# Antibody variants against a Microbacteriaceae N-acetyltransferase

The target is an N-acetyltransferase from Microbacteriaceae, or possibly one domain of it. The site consists mainly of β-strands, with neighboring loop and helix residues, and the binder is an antibody Fv.

Target sequence: MNDITHEPDAHRYVLRRGGELVSALEYRDQGAGTVMHHTVTVPKFRGHGFAGELVEFAVNDVEARGAGPIIPSCWYVADWFARHPERRALLSRG

Starting Fv: VH: QVQLVQSGAEVKKPGASVKVSCKAFGYTFTDYDIHWVRQAPGQGLEWVGWISPDYGLINYAQKFQGRVTMTRDTSISTAYMELSRLRSDDTAVYYCARFDQRLWALDIWGQGTMVTVSS VL: DIQMTQSPSSVSASVGDRVTIACRASESIIDMLNWYQQRPGKAPQLLIYANDKLQSGVPSRFSGSGSGTDFTLTINSLQPEDFATYYCQQLLFSTSTFGGGTKLEIK

Backbone model:
Amino acid sequence: MNDITHEPDAHRYVLRRGGELVSALEYRDQGAGTVMHHTVTVPKFRGHGFAGELVEFAVNDVEARGAGPIIPSCWYVADWFARHPERRALLSRG
Amino acid sequence: QVQLVQSGAEVKKPGASVKVSCKAFGYTFTDYDIHWVRQAPGQGLEWVGWISPDYGLINYAQKFQGRVTMTRDTSISTAYMELSRLRSDDTAVYYCARFDQRLWALDIWGQGTMVTVSS
Amino acid sequence: DIQMTQSPSSVSASVGDRVTIACRASESIIDMLNWYQQRPGKAPQLLIYANDKLQSGVPSRFSGSGSGTDFTLTINSLQPEDFATYYCQQLLFSTSTFGGGTKLEIK
Repeated sequence: MNDITHEPDAHRYVLRRGGELVSALEYRDQGAGTVMHHTVTVPKFRGHGFAGELVEFAVNDVEARGAGPIIPSCWYVADWFARHPERRALLSRG
Repeated sequence: QVQLVQSGAEVKKPGASVKVSCKAFGYTFTDYDIHWVRQAPGQGLEWVGWISPDYGLINYAQKFQGRVTMTRDTSISTAYMELSRLRSDDTAVYYCARFDQRLWALDIWGQGTMVTVSS
Repeated sequence: DIQMTQSPSSVSASVGDRVTIACRASESIIDMLNWYQQRPGKAPQLLIYANDKLQSGVPSRFSGSGSGTDFTLTINSLQPEDFATYYCQQLLFSTSTFGGGTKLEIK
């Protein structure tokens, strides 16, 4: 079962499948928003859309927590926003 | 061509500080983290930490917390590592290396900077 | 911190030999393991990333394998240029440790 959790003390969002780590998105709080800095997927799980599920969850959670704007510092999150133009309002001012 | 060029060798006394530079060529400096890794004579590689050049984010190995400062100047595509309160066991070659997130690995390394700490 | 243990610390071999180098993590690193080659007097060079992926330009005689906590670098048919020190590296969650290194020497 896919399970995505926010680990705020570790500044990350983690996707697990059956308890096994699949993908993680790391961020840093900046005074003006959330810098999504690293996205990693465990090699054997790459190519299955898990990182996209994780980014979507994290974006929705940052929005819900009012922790925007989102600053897509890693290439994967930047590419995700390019493919989801309806969400681009989240990239500037909260 | 992609390369990292580091500042020259340093000789320091115990208690001093050293600042090593790492200039990037041939790629967009702000797109890649820079890691710092050191190697004492005859010893293995030791990770010191990284800096994200675009926003200046840092992460230091616990051993170096409070003694290391990583900075950058994006106008000249240069990363810096400063180590303070030097001791003789800080004698090492200090490398900068580019982190490629697509590989999740250090794909380009600088030539190294020898720092010697002796009384 | 995750500890990385390499074995052996050194190995002597002849050109043409098959050599294996082991790397063990103190806890699961979920295949987030890299291998580097360092020739004498040179900076390290990336050899293998993501456990078993060869970096561009690396000869196919190099391979990586393993999972979880136990990983192996294999060099098939050793060449003169392969005599170097090899390091594994875990890079999980943007923190890192290296193994202690394995020096491969000519017999």

All structures and effects on binding described here are computed rather than measured. Binder residues carry H: for the heavy chain or L: for the light chain, and target residues have no prefix. Numbering is sequential along each chain. Each design is built on and compared with the baseline, the best design up to that point.

## Heavy-chain loops and CDR-L3

The predicted affinity conferred by H:Leu57Ile + H:Gln101Asn falls far below that of the baseline. In the starting Fv, H:Leu57 of CDR-H2 rests against Arg28, Val35 and His37, while H:Gln101 of CDR-H3 contacts His38 and Trp75 and hydrogen-bonds to the Thr39 backbone. The variant cannot be placed reliably on the target. The shorter asparagine may not reach that backbone, but either substitution could be responsible.

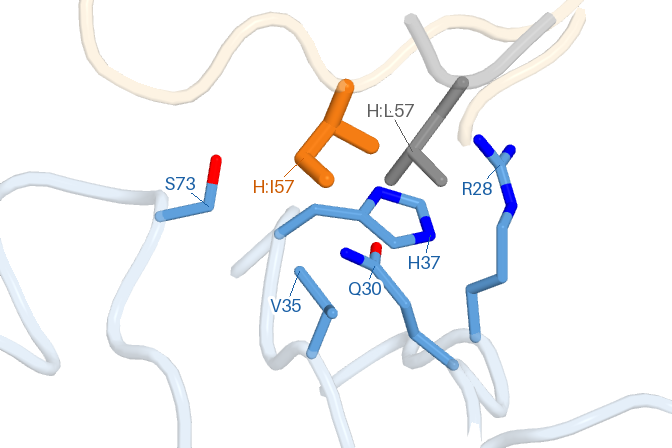
H:Leu57Ile is shown with the old side chain in gray, the new one in orange, and target residues including Arg28, Val35 and His37 in blue. Dashes in these pictures mark polar contacts in a single prediction; the text goes by what most predictions agree on, which may be fewer bonds.

Within the binder, L:Phe93Asn sharply decreases the computed affinity. The CDR-L3 phenylalanine lies across Arg12, Leu21, Ala24 and Glu26 on the target's strands. With asparagine, no dependable binding mode emerges, which suggests that a small amide cannot replace the ring's broad nonpolar surface.

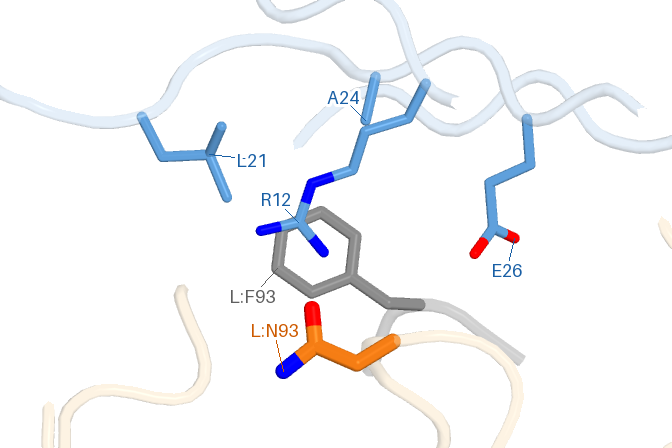
L:Phe93Asn is overlaid on the baseline pose beside Arg12, Leu21, Ala24 and Glu26.

Carrying H:Ser52His + H:Tyr55Leu, the modelled complex appears about as stable as the baseline, which is retained. H:Ser52 only grazes the target, whereas histidine presses against Ser73 and hydrogen-bonds to its side chain and backbone. Leucine, however, reduces the packing of H:Tyr55 on Ile71 and Ser73 to glancing contact. Other contacts also disappear, including the H:Asp33 hydrogen bond to His37, so gains and losses may cancel.

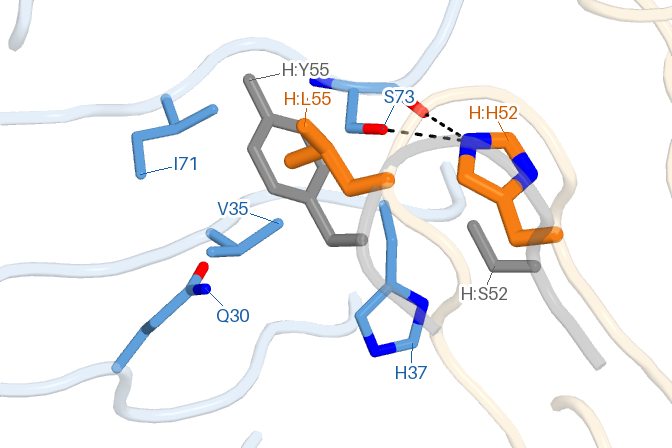
H:Ser52His + H:Tyr55Leu is shown with Val35, His37, Ile71 and Ser73.

The interaction made by the L:Phe93Ser variant is predicted to lose much of the baseline's strength. As with asparagine, the binder's placement becomes uncertain. Serine is probably too small to cover the patch around Leu21.

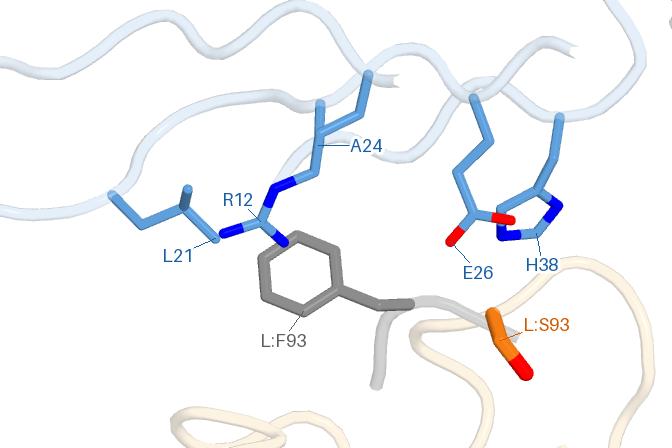
L:Phe93Ser is shown with Arg12, Leu21, Ala24 and Glu26.

H:Gln101His + L:Ile30Tyr seems to do little to predicted binding and is not carried forward. Histidine keeps the Trp75 contact but lacks glutamine's contacts with His38 and Thr39. In CDR-L1, tyrosine stays on Leu21 and exchanges Val42 for Glu20. L:Ser94 gains packing against His38, while heavy-chain contacts with Arg28, His37 and Ser73 are lost. The contacts do not clearly explain why these losses are tolerated.

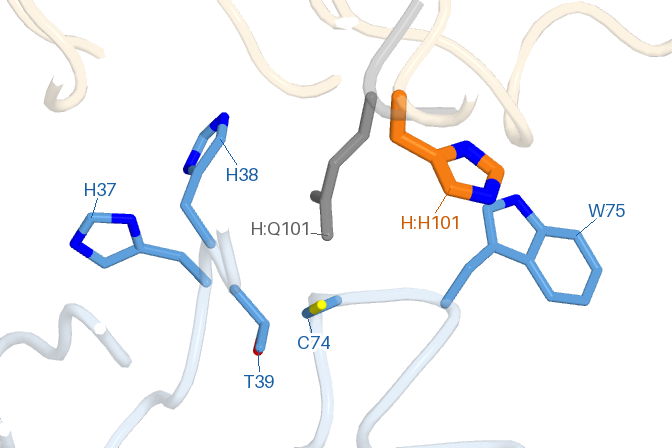
H:Gln101His is shown with His38, Thr39 and Trp75.

The expected affinity conferred by H:Gln101Trp trails that of the baseline by a wide margin. Glutamine fits against His38 and Trp75 and reaches the target backbone, whereas the tryptophan variant has no well-defined pose. The bulky indole may exceed the available space.

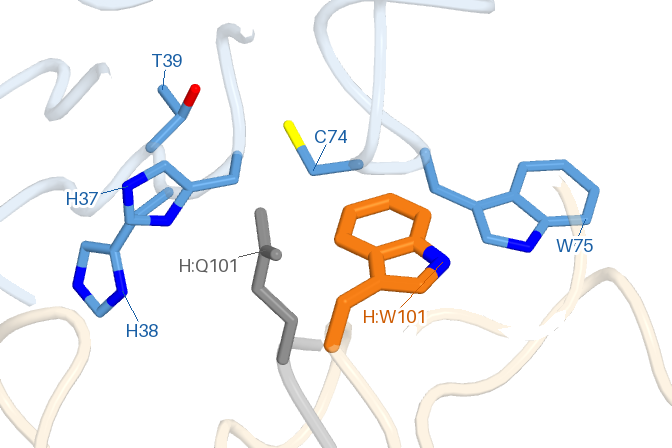
H:Gln101Trp is shown with His38, Thr39, Cys74 and Trp75.

## CDR-H1 and the light-chain loops

Within the binder, H:Asp33Arg greatly decreases predicted affinity. The CDR-H1 aspartate hydrogen-bonds to His37 and His38, and arginine yields no reliable complex. A long, positive side chain probably suits these histidines poorly because it cannot accept hydrogen bonds as a carboxylate does.

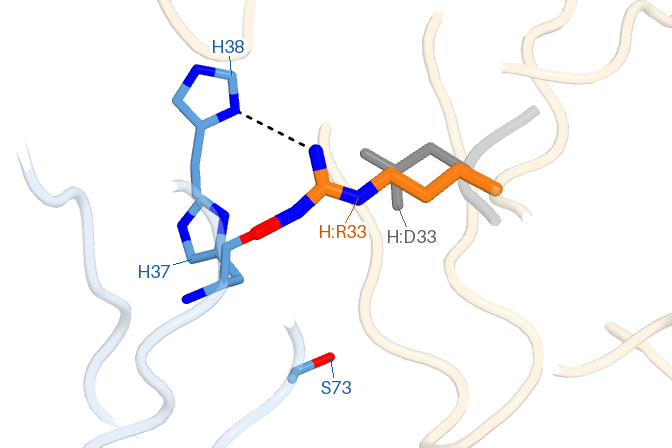
H:Asp33Arg is shown with His37, His38 and Ser73.

Carrying H:Asp33Thr + L:Phe93Trp, the computed complex appears far less stable than the baseline. The design removes the carboxylate facing the histidines and enlarges the ring over Leu21. Its pose is too uncertain to assign new contacts, and the loss cannot be attributed to either substitution alone.

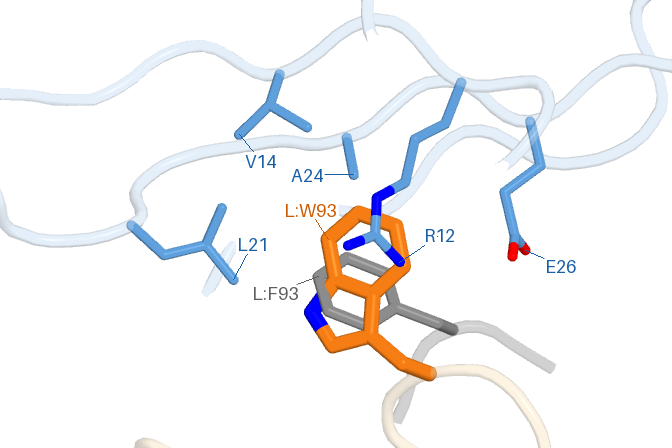
L:Phe93Trp is overlaid on the baseline pose beside Arg12, Val14, Leu21, Ala24 and Glu26.

The modelled interaction of the L:Ile30Met + L:Met32Leu variant gains greatly in strength, and this design becomes the baseline. L:Met30 retains isoleucine's contacts with Leu21 and Val42 and also reaches Ser23. L:Leu32 sits against Val40 and Pro43, as methionine does. Elsewhere, H:Gln101 gains a hydrogen bond to the His37 backbone, and H:Asp33 loses its bond to His37. The new CDR-L1 pair may fit this largely hydrophobic surface more closely, although their individual contributions are unresolved.

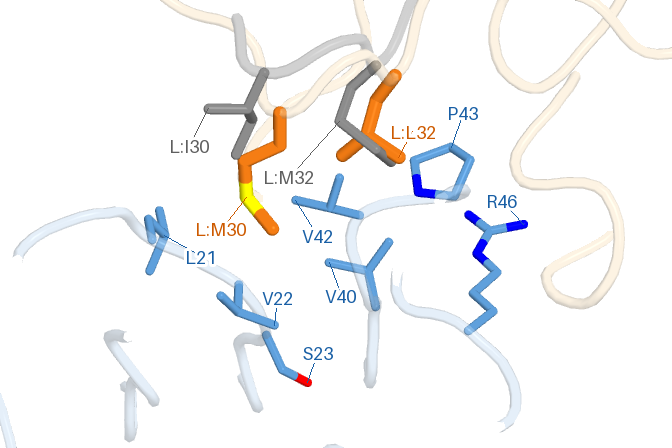
L:Ile30Met + L:Met32Leu is shown with Leu21, Ser23, Val40, Val42 and Pro43.

H:Asp33Glu seems to help predicted binding and is carried forward. Glutamate preserves aspartate's hydrogen bond to His38 and also packs against that residue, plausibly because its extra methylene adds reach without changing the charge. H:Gln101 shifts its packing from His38 to Cys74, and L:Met30 adds Val40 and Thr41.

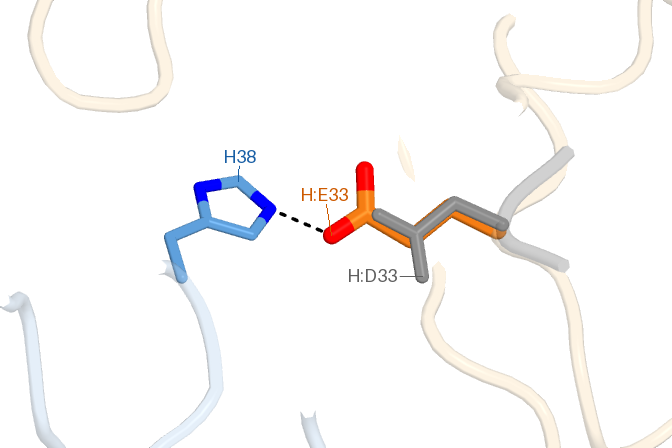
H:Asp33Glu is shown with His38.

The computed affinity conferred by L:Leu91Phe exceeds that of the baseline, so this substitution is also kept. The CDR-L3 leucine makes no persistent target contact, whereas phenylalanine reaches His38. Aromatic packing against the histidine apparently outweighs the loss of hydrogen bonds by L:Ser94, namely its bond to His38 and a backbone bond to Glu26.

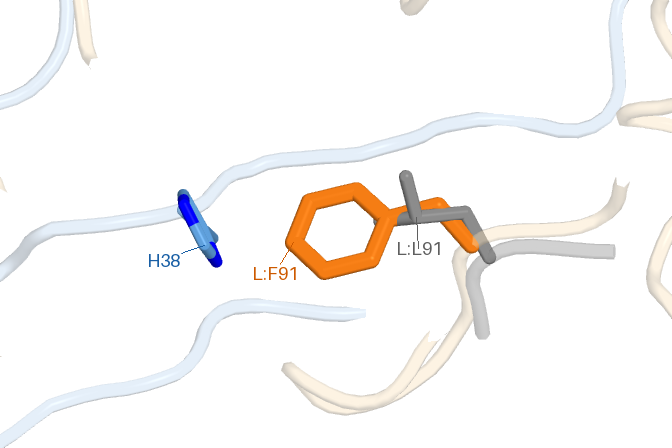
L:Leu91Phe is shown with His38.

## Contacts around His37, Glu26 and Pro43

Within the binder, H:Leu57Ile + L:Leu32Met markedly decreases expected affinity. H:Leu57 rests on His37 in the baseline, while the β-branched isoleucine contacts Arg28 and Val35 instead. The restored L:Met32 keeps Val40 and Pro43, but L:Met30 loses Ser23 and Val40, and H:Gln101 loses Cys74. Small changes in shape may therefore disturb packing elsewhere. Both designs containing H:Leu57Ile fare poorly, but neither isolates it.

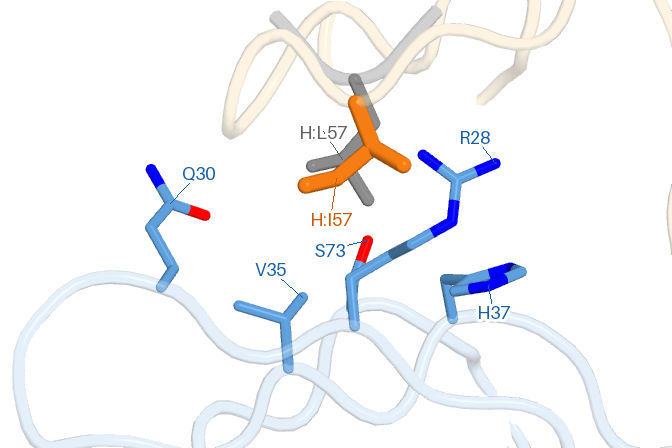
H:Leu57Ile is shown with Arg28, Val35 and His37.

Carrying L:Ser94Tyr, the modelled complex appears much less stable than the baseline. Serine hydrogen-bonds to Glu26. Tyrosine instead lies against Glu26 and His37 and bonds to the backbones of His11 and Tyr27, while L:Phe93 gains a backbone hydrogen bond to Glu26. These added contacts do not explain the decline, though covering a carboxylate while removing its serine partner could be costly.

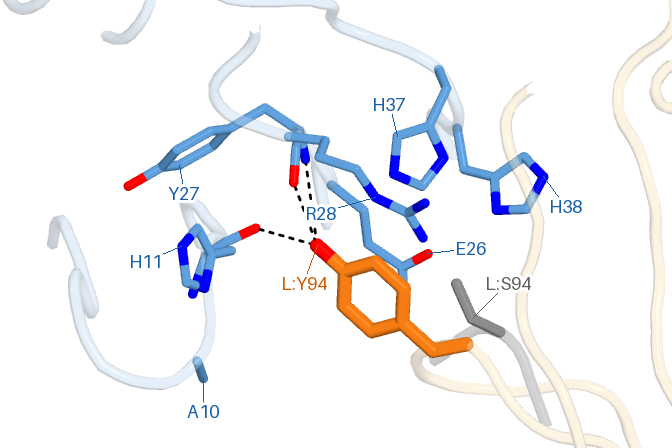
L:Ser94Tyr is shown with His11, Glu26, Tyr27 and His37.

The interaction made by the L:Phe93Val variant loses considerable predicted strength against the baseline. Valine retains the Glu26 contact and makes a backbone hydrogen bond with His38, but lacks the ring's contacts with Arg12 and Leu21. L:Met30 also loses Val40 and Thr41. Hydrophobicity alone seems insufficient without phenylalanine's reach.

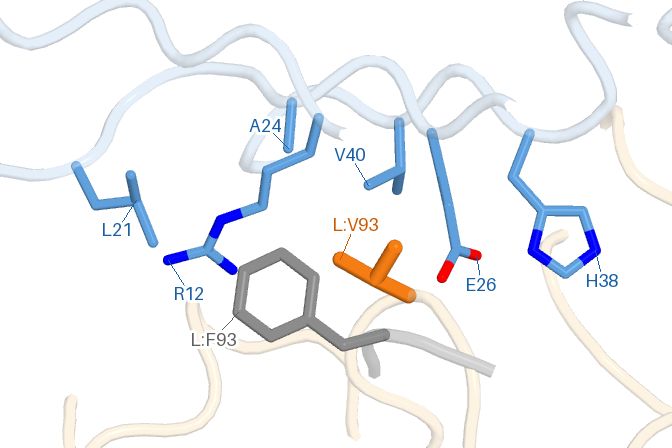
L:Phe93Val is shown with Arg12, Leu21, Glu26 and His38.

L:Ala50Ser seems to do essentially nothing to computed binding, and the baseline stands. The CDR-L2 serine keeps alanine's contact with Pro43 and adds a hydrogen bond to Arg46. A bond to this loop residue may merely replace interactions with water.

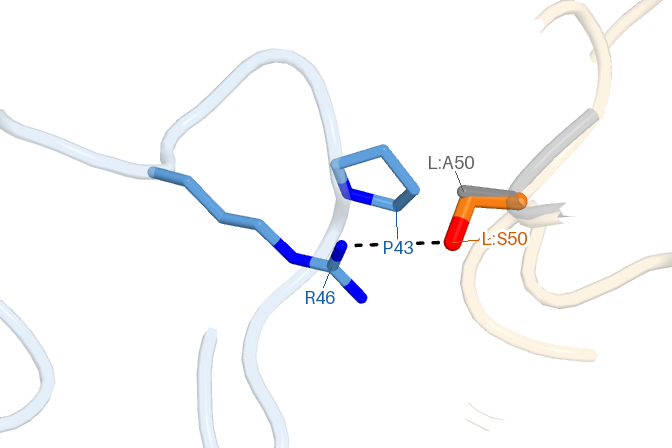
L:Ala50Ser is shown with Pro43 and Arg46.

## The whole interface

The best design carries H:Asp33Glu + L:Ile30Met + L:Met32Leu + L:Leu91Phe. It has a confidently modelled interface and is predicted to bind far better than the starting Fv.

Final Fv: VH: QVQLVQSGAEVKKPGASVKVSCKAFGYTFTDYEIHWVRQAPGQGLEWVGWISPDYGLINYAQKFQGRVTMTRDTSISTAYMELSRLRSDDTAVYYCARFDQRLWALDIWGQGTMVTVSS VL: DIQMTQSPSSVSASVGDRVTIACRASESIMDLLNWYQQRPGKAPQLLIYANDKLQSGVPSRFSGSGSGTDFTLTINSLQPEDFATYYCQQFLFSTSTFGGGTKLEIK

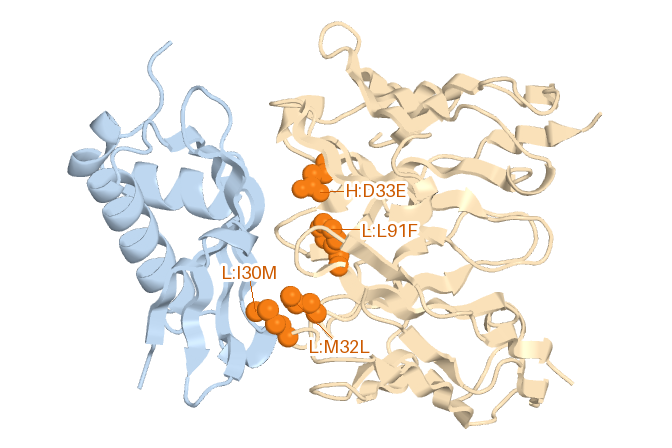
The final complex is shown with the target in pale blue, the binder in pale orange, and side chains that differ from the start as orange spheres.

The predictions favor a binder that surrounds His38 with an acidic side chain, preferably H:Glu33, and the aromatic rings of L:Phe91, H:Trp50 and H:Trp104, although these tryptophans are not varied here. They also favor L:Phe93 across Arg12, Leu21 and Glu26, and the nonpolar pair L:Met30 and L:Leu32 over Leu21, Val40, Val42 and Pro43. Small, polar L:Ser94 suits Glu26, while H:Leu57 and H:Gln101 engage His37 through packing and a bond to its backbone, respectively.

The predictions disfavor small replacements for L:Phe93, arginine at H:33, tryptophan at H:101 and tyrosine at L:94. H:Ile57, H:Asn101, H:Thr33, L:Trp93 and L:Met32 are suspect only from paired substitutions. Extra hydrogen bonds do not by themselves raise predicted affinity, and the favored designs instead extend packing while keeping a carboxylate at His38.